Q: What is the target, and where does the binder sit on it?

A: It is a phage gp6-like head-tail connector protein from Eubacteriales. The site spans two helical stretches and the loops that follow them. All structures and binding effects discussed here are inferred by computation, and none is measured.

Q: The target sequence is: MLEDIRRYLQITYEDEDTDQVLRGLIERGKQIIDDYAGTPQDYDSEGMPRQLLFDYVRYGRSHALEMFEINFRHDLIALRELAEEKMNENQDTD

The starting binder, a nanobody, is: QVQLVESGGGLVQPGRSLRLSCAASGYTVSLGASAWYRQAPGKQRELVASITSDGRTMYADSVKGRFTISRDNGKNTVYLQMNSLKPEDTAVYYCNVNGGEYWGQGTQVTVSS

A model of the two together, with the target as the first chain:
């Protein structure tokens, strides 16, 4: 996760202070996105949760987190709907 | 150093109830979403129930009306109350928090006559 985030943000230098800030943003981003979706999400596979987490971290580094929910509102709503569908898709064979 | 410990599983007859507990240490369960998953032998792991930091809940259709997820923030513990158990509920039950990062060891639930 951290290495993928560094690549996304084009951070090529080694700096532990930067890495600690990124780790904090990653953890908080997962908590916020999971809450919006209503369930814990998979951030390791390619998909909407991973893209949203990457953008959350990007906004956090720019001190723009108050704009994250506004700018990604439709994506966050779509994520909640998708999480509800996935929950019920695994039950169709019941 | 996050640890999740599931308990409360066992062997019960159909129609009976069990209450599963997921006690957390090193992580505060009220900060984000928590979930219960289950995996029956030869089946995919499936999401059963979830609860958000503000207490919103979701349930799989197969358990709606029978199972209730809850959280005690003072005990840092997430619960799954399972009523009217069926043989189809037989599985290992896992709790999960923080975007799938932390998992418990699982607790076996067997519903059989």
């Amino acid at each position: 996760m951290l290495e993928d985030i560094r690549r996304y943000l084009q951070i090529t230098y080694e700096d532990e202070d930067t890495d600690q800030v990124l780790r904090g943003l990653i953890e908080r981003g997962k908590q916020i996105i999971d809450d919006y979706a209503g369930t814990p999400q998979d951030y390791d596979s390619e998909g909407m949760p991973r893209q949203l987490l990457f953008d959350y971290v990007r906004y956090g580094r720019s001190h723009a987190l108050e704009m994250f929910e506004i700018n990604f509102r439709h994506d966050l709503i779509a994520l909640r709907e998708l999480a509800e569908e996935k929950m019920n898709e695994n039950q169709d064979t019941d | 150093q996050v640890q999740l410990v599931e308990s409360g599983g066992g062997l019960v007859q159909p129609g009976r109830s069990l209450r599963l507990s997921c006690a957390a240490s090193g992580y505060t369960v009220s900060l984000g979403a928590s979930a219960w998953y289950r995996q029956a032998p030869g089946k995919q792991r499936e999401l059963v129930a979830s609860i958000t930091s503000d207490g919103r809940t979701m349930y799989a259709d197969s358990v709606k009306g029978r199972f209730t997820i809850s959280r005690d923030n003072g005990k840092n513990t997430v619960y799954l109350q399972m009523n009217s158990l069926k043989p189809e509920d037989t599985a290992v039950y896992y709790c999960n928090v923080n975007g799938g990062e932390y998992w418990g060891q699982g607790t076996q639930v067997t519903v059989s006559s």

How do they meet?

A: Numbering runs sequentially along each chain, not by an antibody scheme. The site centres on the target's acidic D34 and D35 and the nearby loop residues G38, T39 and P40. Binder A33, A35, L47, S50, T52 and M58 cover that loop. Binder S53 and R56 hydrogen-bond to target D35, binder G99 does so to target D34, and binder E101 forms a salt bridge with target K30. Each candidate is compared with its parent, the best design so far.

Q: What does T52→R do in the binder's CDR2?

A: The candidate is less likely to bind, by the model. Threonine rests against target D35 and G38, whereas the arginine version has no reliable placement. A positive charge near an aspartate looks attractive, but the long side chain may not fit so close to the loop.

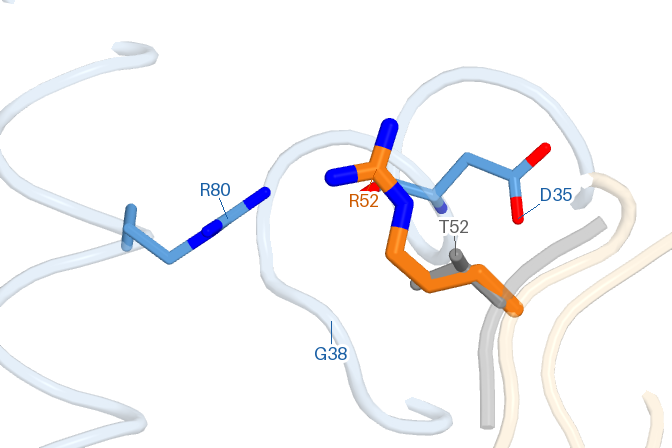
T52→R is shown with target D35, G38 and R80, with the old side chain gray, the new one orange and target residues blue. The close-ups each come from a single predicted structure, whose polar contacts are dashed; the text follows the consensus of the predictions, so the two can differ.

Q: And R56→L, also in CDR2?

A: Predicted binding is about the same, so the parent stays. Arginine hydrogen-bonds to the backbone of target D35 but lies near the similarly charged target R80. Leucine drops the bond and only grazes R80. Losing a bond and relieving a repulsion may roughly cancel.

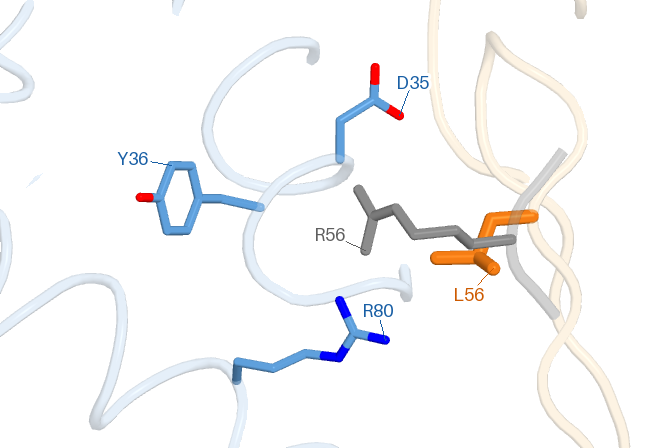
R56→L is shown with target D35, Y36 and R80.

Q: What about G99→Y in CDR3?

A: By the model, this candidate is far less likely to bind. The glycine backbone hydrogen-bonds to target D34, and with tyrosine no trustworthy arrangement emerges. Having no side chain probably lets glycine approach the helix closely, where an aromatic ring would lack room.

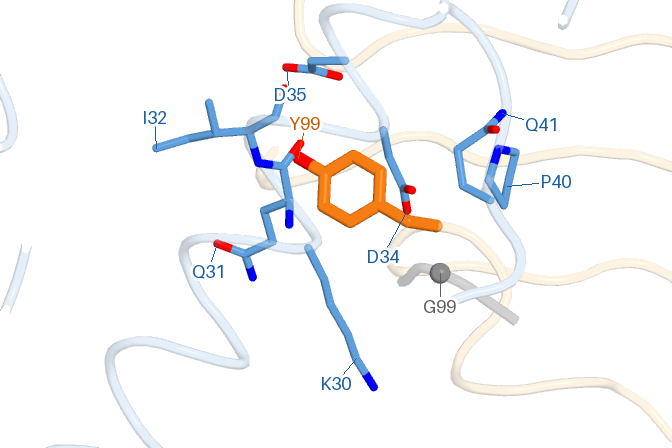
G99→Y is laid onto the parent's pose, with target residues including K30, Q31, D34 and P40.

Q: How does G32→F in CDR1 fare?

A: The model makes binding less likely. Glycine lies at the edge of contact with target Q31 and D35, and the phenylalanine version cannot be placed with confidence. The ring may crowd the helix or reshape CDR1, though there are no dependable contacts to confirm either.

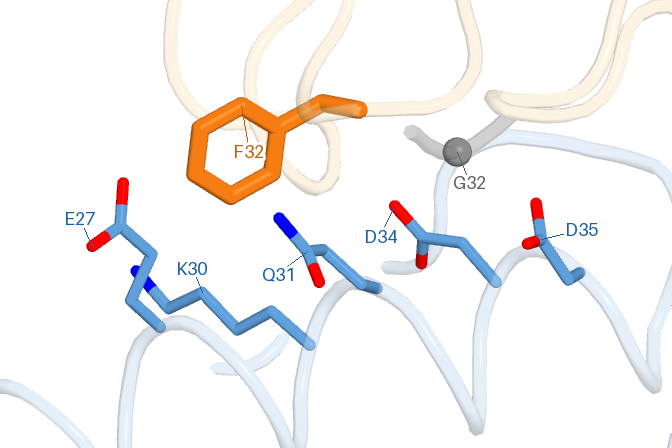
G32→F is shown with target E27, K30, Q31, D34 and D35.

Q: What happens with the neighbouring substitution, A33→V?

A: It is predicted to bind more tightly, and it becomes the parent. Valine keeps alanine's packing against target D34, T39 and P40, although the backbone hydrogen bond to target D35 disappears. A somewhat larger nonpolar side chain plausibly fills the space between helix and loop well enough to outweigh that loss.

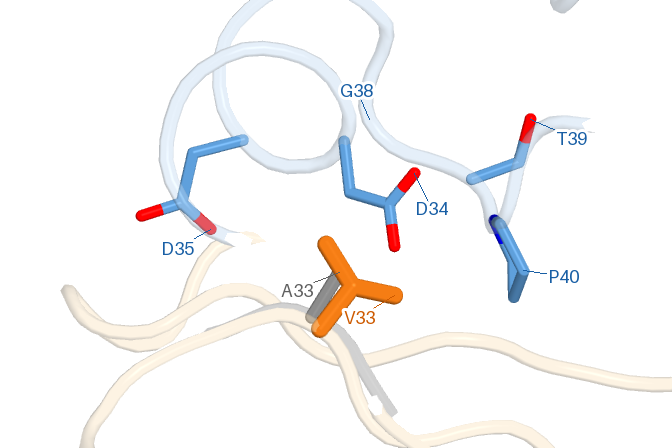
A33→V is shown with target D34, D35, G38, T39 and P40.

Q: With V33 in place, what does S53→A in CDR2 do?

A: Weaker binding is predicted, so serine stays. It hydrogen-bonds to target D35 through both backbone and side chain, while alanine keeps only the backbone interaction. Binder D61 gains contact with target N88, but that apparently cannot replace a hydroxyl donating to a carboxylate.

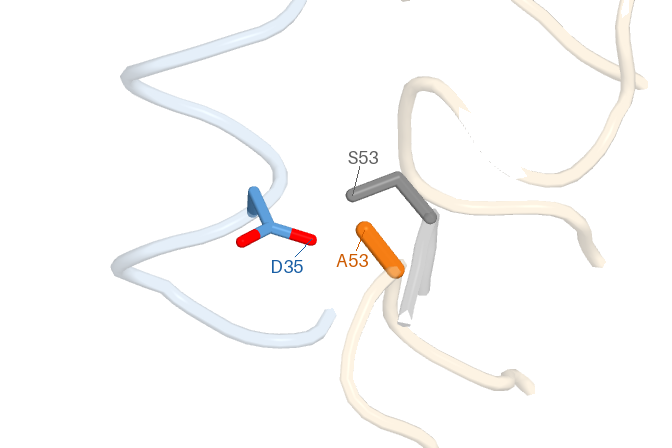
S53→A is shown with target D35.

Q: And L31→I in CDR1?

A: The model sees essentially no change in binding, and leucine is retained. Either side chain lies against target Q31, so moving the branch point seems to matter little. Binder D61 again picks up target N88, without evident benefit.

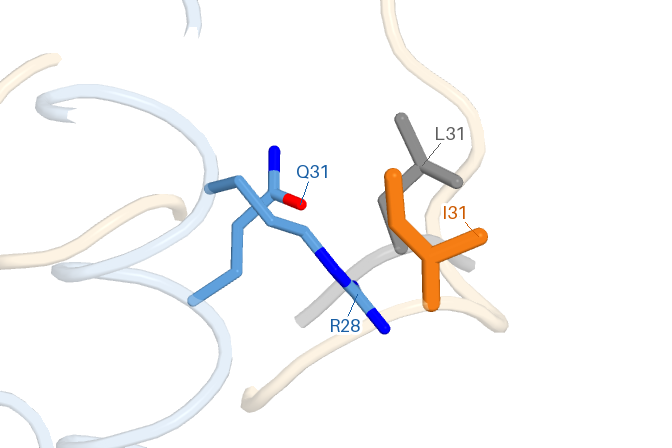
L31→I is shown with target R28 and Q31.

Q: What comes of G100→K in CDR3?

A: This candidate is predicted to bind more tightly and becomes the parent, carrying A33→V/G100→K. Glycine hardly reaches target P40, whereas lysine settles against both P40 and Q41. No salt bridge appears for it, so the gain probably comes from the hydrocarbon part of its long side chain covering more of the loop.

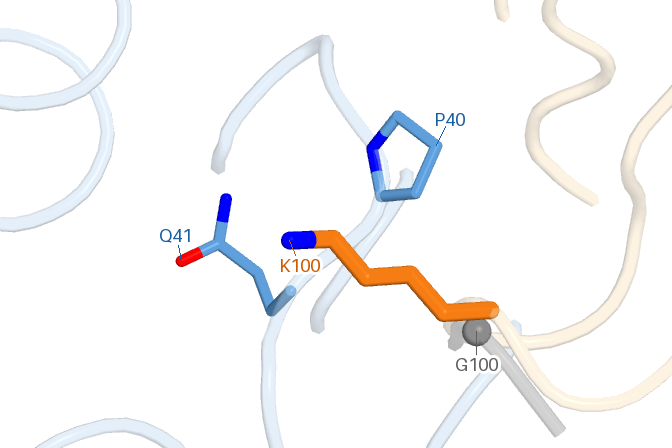
G100→K is shown with target P40 and Q41.

Q: How does N98→E, in the same binder loop, compare with that parent?

A: It is predicted to bind more weakly. Asparagine only skims target E27, K30, Q31 and D34. Glutamate makes closer contact with E27 and K30, but brings its negative charge near that of E27. The repulsion likely costs more than the added packing returns.

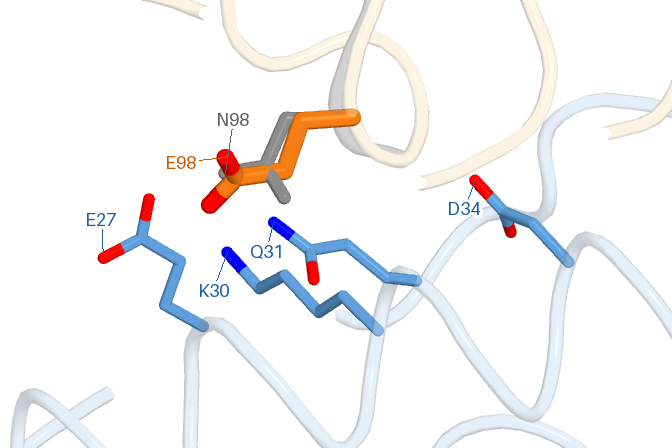
N98→E is shown with target E27, K30, Q31 and D34.

Q: What about Y59→N in CDR2?

A: Binding is about as likely as before, by the model, and the parent stays. Tyrosine and asparagine both make only glancing contact with target M87, suggesting that the ring contributes little to the interface.

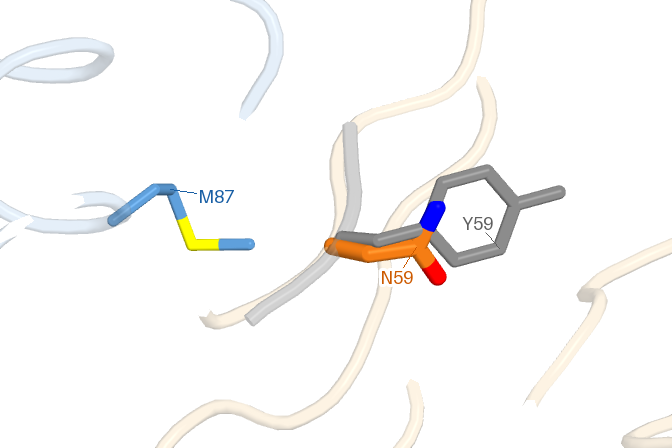
Y59→N is shown with target M87.

Q: And Y59→M at the same position?

A: Again the prediction is essentially unchanged, so tyrosine remains. Methionine is flexible and nonpolar, a reasonable partner for target M87, yet it too only brushes that residue. This position seems too peripheral to make use of the match.

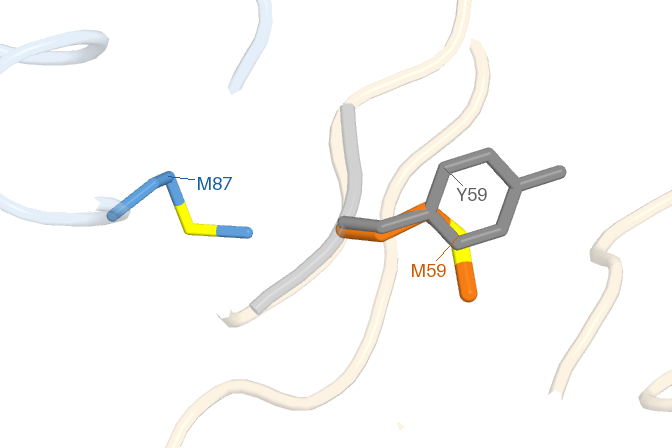
Y59→M is shown with target M87.

Q: What does L31→Q do in CDR1?

A: It leaves predicted binding about level and is not carried forward. In this parent, leucine only lightly touches target R28, Q31 and D35, and glutamine is similarly marginal against the latter two. Together with the isoleucine result, this suggests a tolerant position.

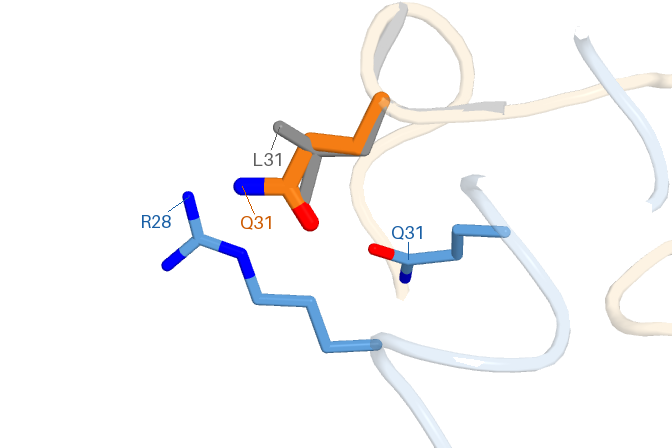
L31→Q is shown with target R28 and Q31.

Q: How about Y27→F, also in CDR1?

A: The model predicts weaker binding. Tyrosine sits just within reach of target E27 and Q31. Phenylalanine rests more fully against Q31, but the binder's framework residue L47 loses its contact with target P40. Removing the hydroxyl may shift the binder toward an edge contact at the expense of a central one.

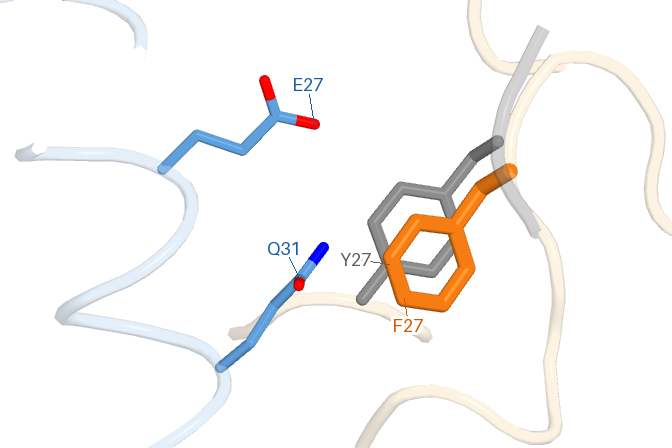
Y27→F is shown with target E27 and Q31.

Q: Back in CDR3, what happens with N98→D?

A: This candidate is predicted to bind more weakly. In place of asparagine's light contacts, aspartate puts a negative charge near target E27. Binder G99 also loses its hydrogen bond to target D34, and binder L47 comes away from target P40. Both acidic replacements fare poorly despite their different lengths, which points to charge as the shared problem.

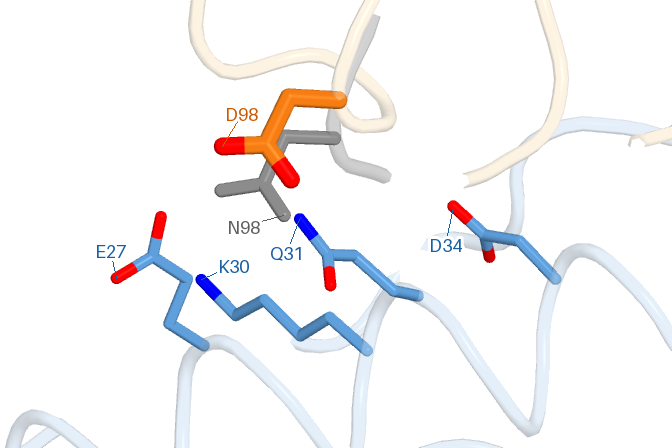
N98→D is shown with target E27, K30, Q31 and D34.

Q: And N96→D, nearby in CDR3?

A: Binding is expected to weaken. Either residue scarcely meets target P40, so the direct contacts do not explain it. Elsewhere, binder G99 loses its bond to target D34 and binder K100 its packing against P40. The new charge may disturb how CDR3 sits.

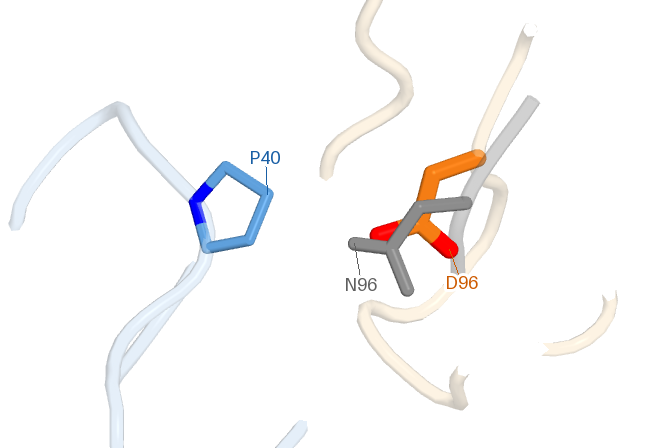
N96→D is shown with target P40.

Q: What does G32→N do in CDR1?

A: It is predicted to bind more weakly than the parent. Asparagine presses against target Q31, which glycine hardly reaches, and binder N98 gains a hydrogen bond to the same residue. However, the salt bridge between binder E101 and target K30 is lost. Since phenylalanine is also disfavored here, glycine may permit a loop shape or close approach that side chains hinder.

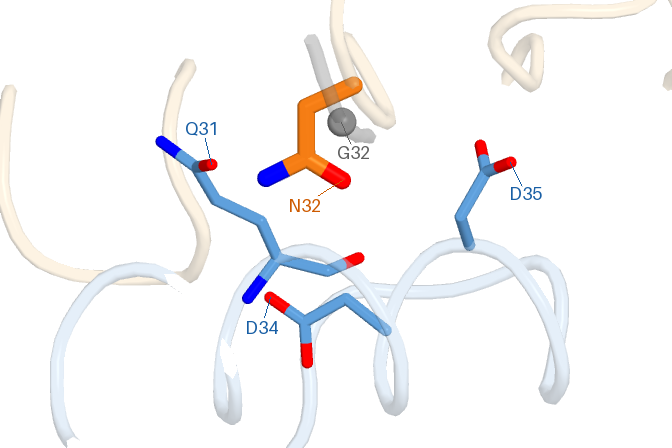
G32→N is shown with target Q31, D34 and D35.

Q: What about V33→Q, next along the binder?

A: Much weaker binding is predicted. Glutamine keeps valine's contacts with target D34, T39 and P40, adds packing against D35 and restores the backbone bond to it, while binder S50 loses its packing against T39. A longer, polar side chain is probably costly to bury where alanine and valine fit, even though it touches more of the target.

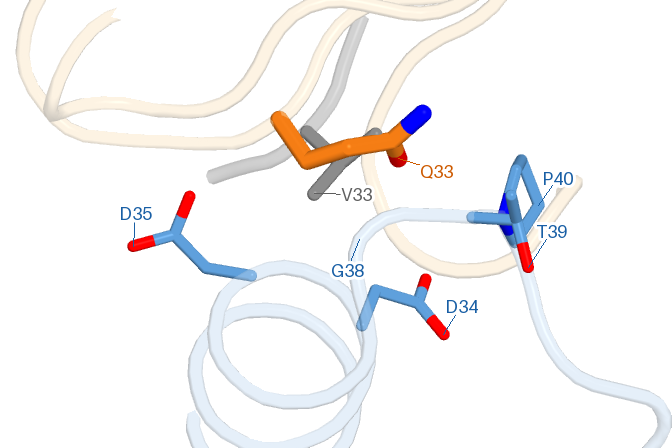
V33→Q is shown with target D34, D35, G38, T39 and P40.

Q: And Y27→H in CDR1?

A: The candidate is less likely to bind, by the model. Histidine, like tyrosine, only grazes target E27 and Q31, so local contacts offer no explanation. Farther away, binder G99 loses its bond to target D34 and binder K100 its contact with target P40. As with phenylalanine, the losses are remote, hinting that tyrosine helps position other parts of the binder.

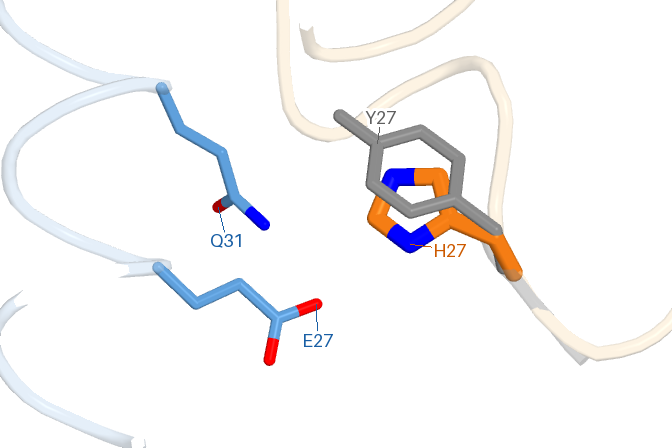
Y27→H is shown with target E27 and Q31.

Q: Which design is best overall?

A: The one carrying A33→V/G100→K. It is far more likely to bind than the starting design, by the model, although confidence in its interface is moderate. Its sequence is: QVQLVESGGGLVQPGRSLRLSCAASGYTVSLGVSAWYRQAPGKQRELVASITSDGRTMYADSVKGRFTISRDNGKNTVYLQMNSLKPEDTAVYYCNVNGKEYWGQGTQVTVSS

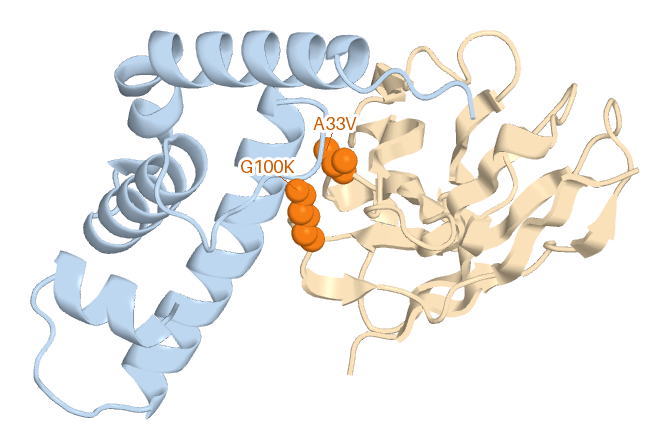
The whole final complex is shown with the target pale blue, the binder pale orange and the side chains that differ from the start as orange spheres.

Q: What does this target want from a binder?

A: The predictions favor close coverage of the target loop from G38 to Q41. That means a compact nonpolar side chain at binder position 33, with valine the best of those tried, and one with reach at position 100, such as lysine. Binder A35, Y37, L47, S50, T52 and M58 complete the cover. Beside the loop, the predictions favor hydrogen bonds to the target's aspartates, from the binder's S53 hydroxyl to D35 and from its G99 backbone to D34. Salt bridges from binder E101 to target K30 and from binder K43 to target D94 flank the modelled interface, though no substitution tests them directly.

On the binder, the predictions also favor keeping glycine at 32 and 99, threonine at 52 and tyrosine at 27, while positions 31, 56 and 59 tolerate the replacements tried. They argue against bulk where the binder approaches closely, a long polar residue at 33, and negative charge at 96 or 98, the latter facing target E27. A new contact at the rim is not expected to help if it costs an established one.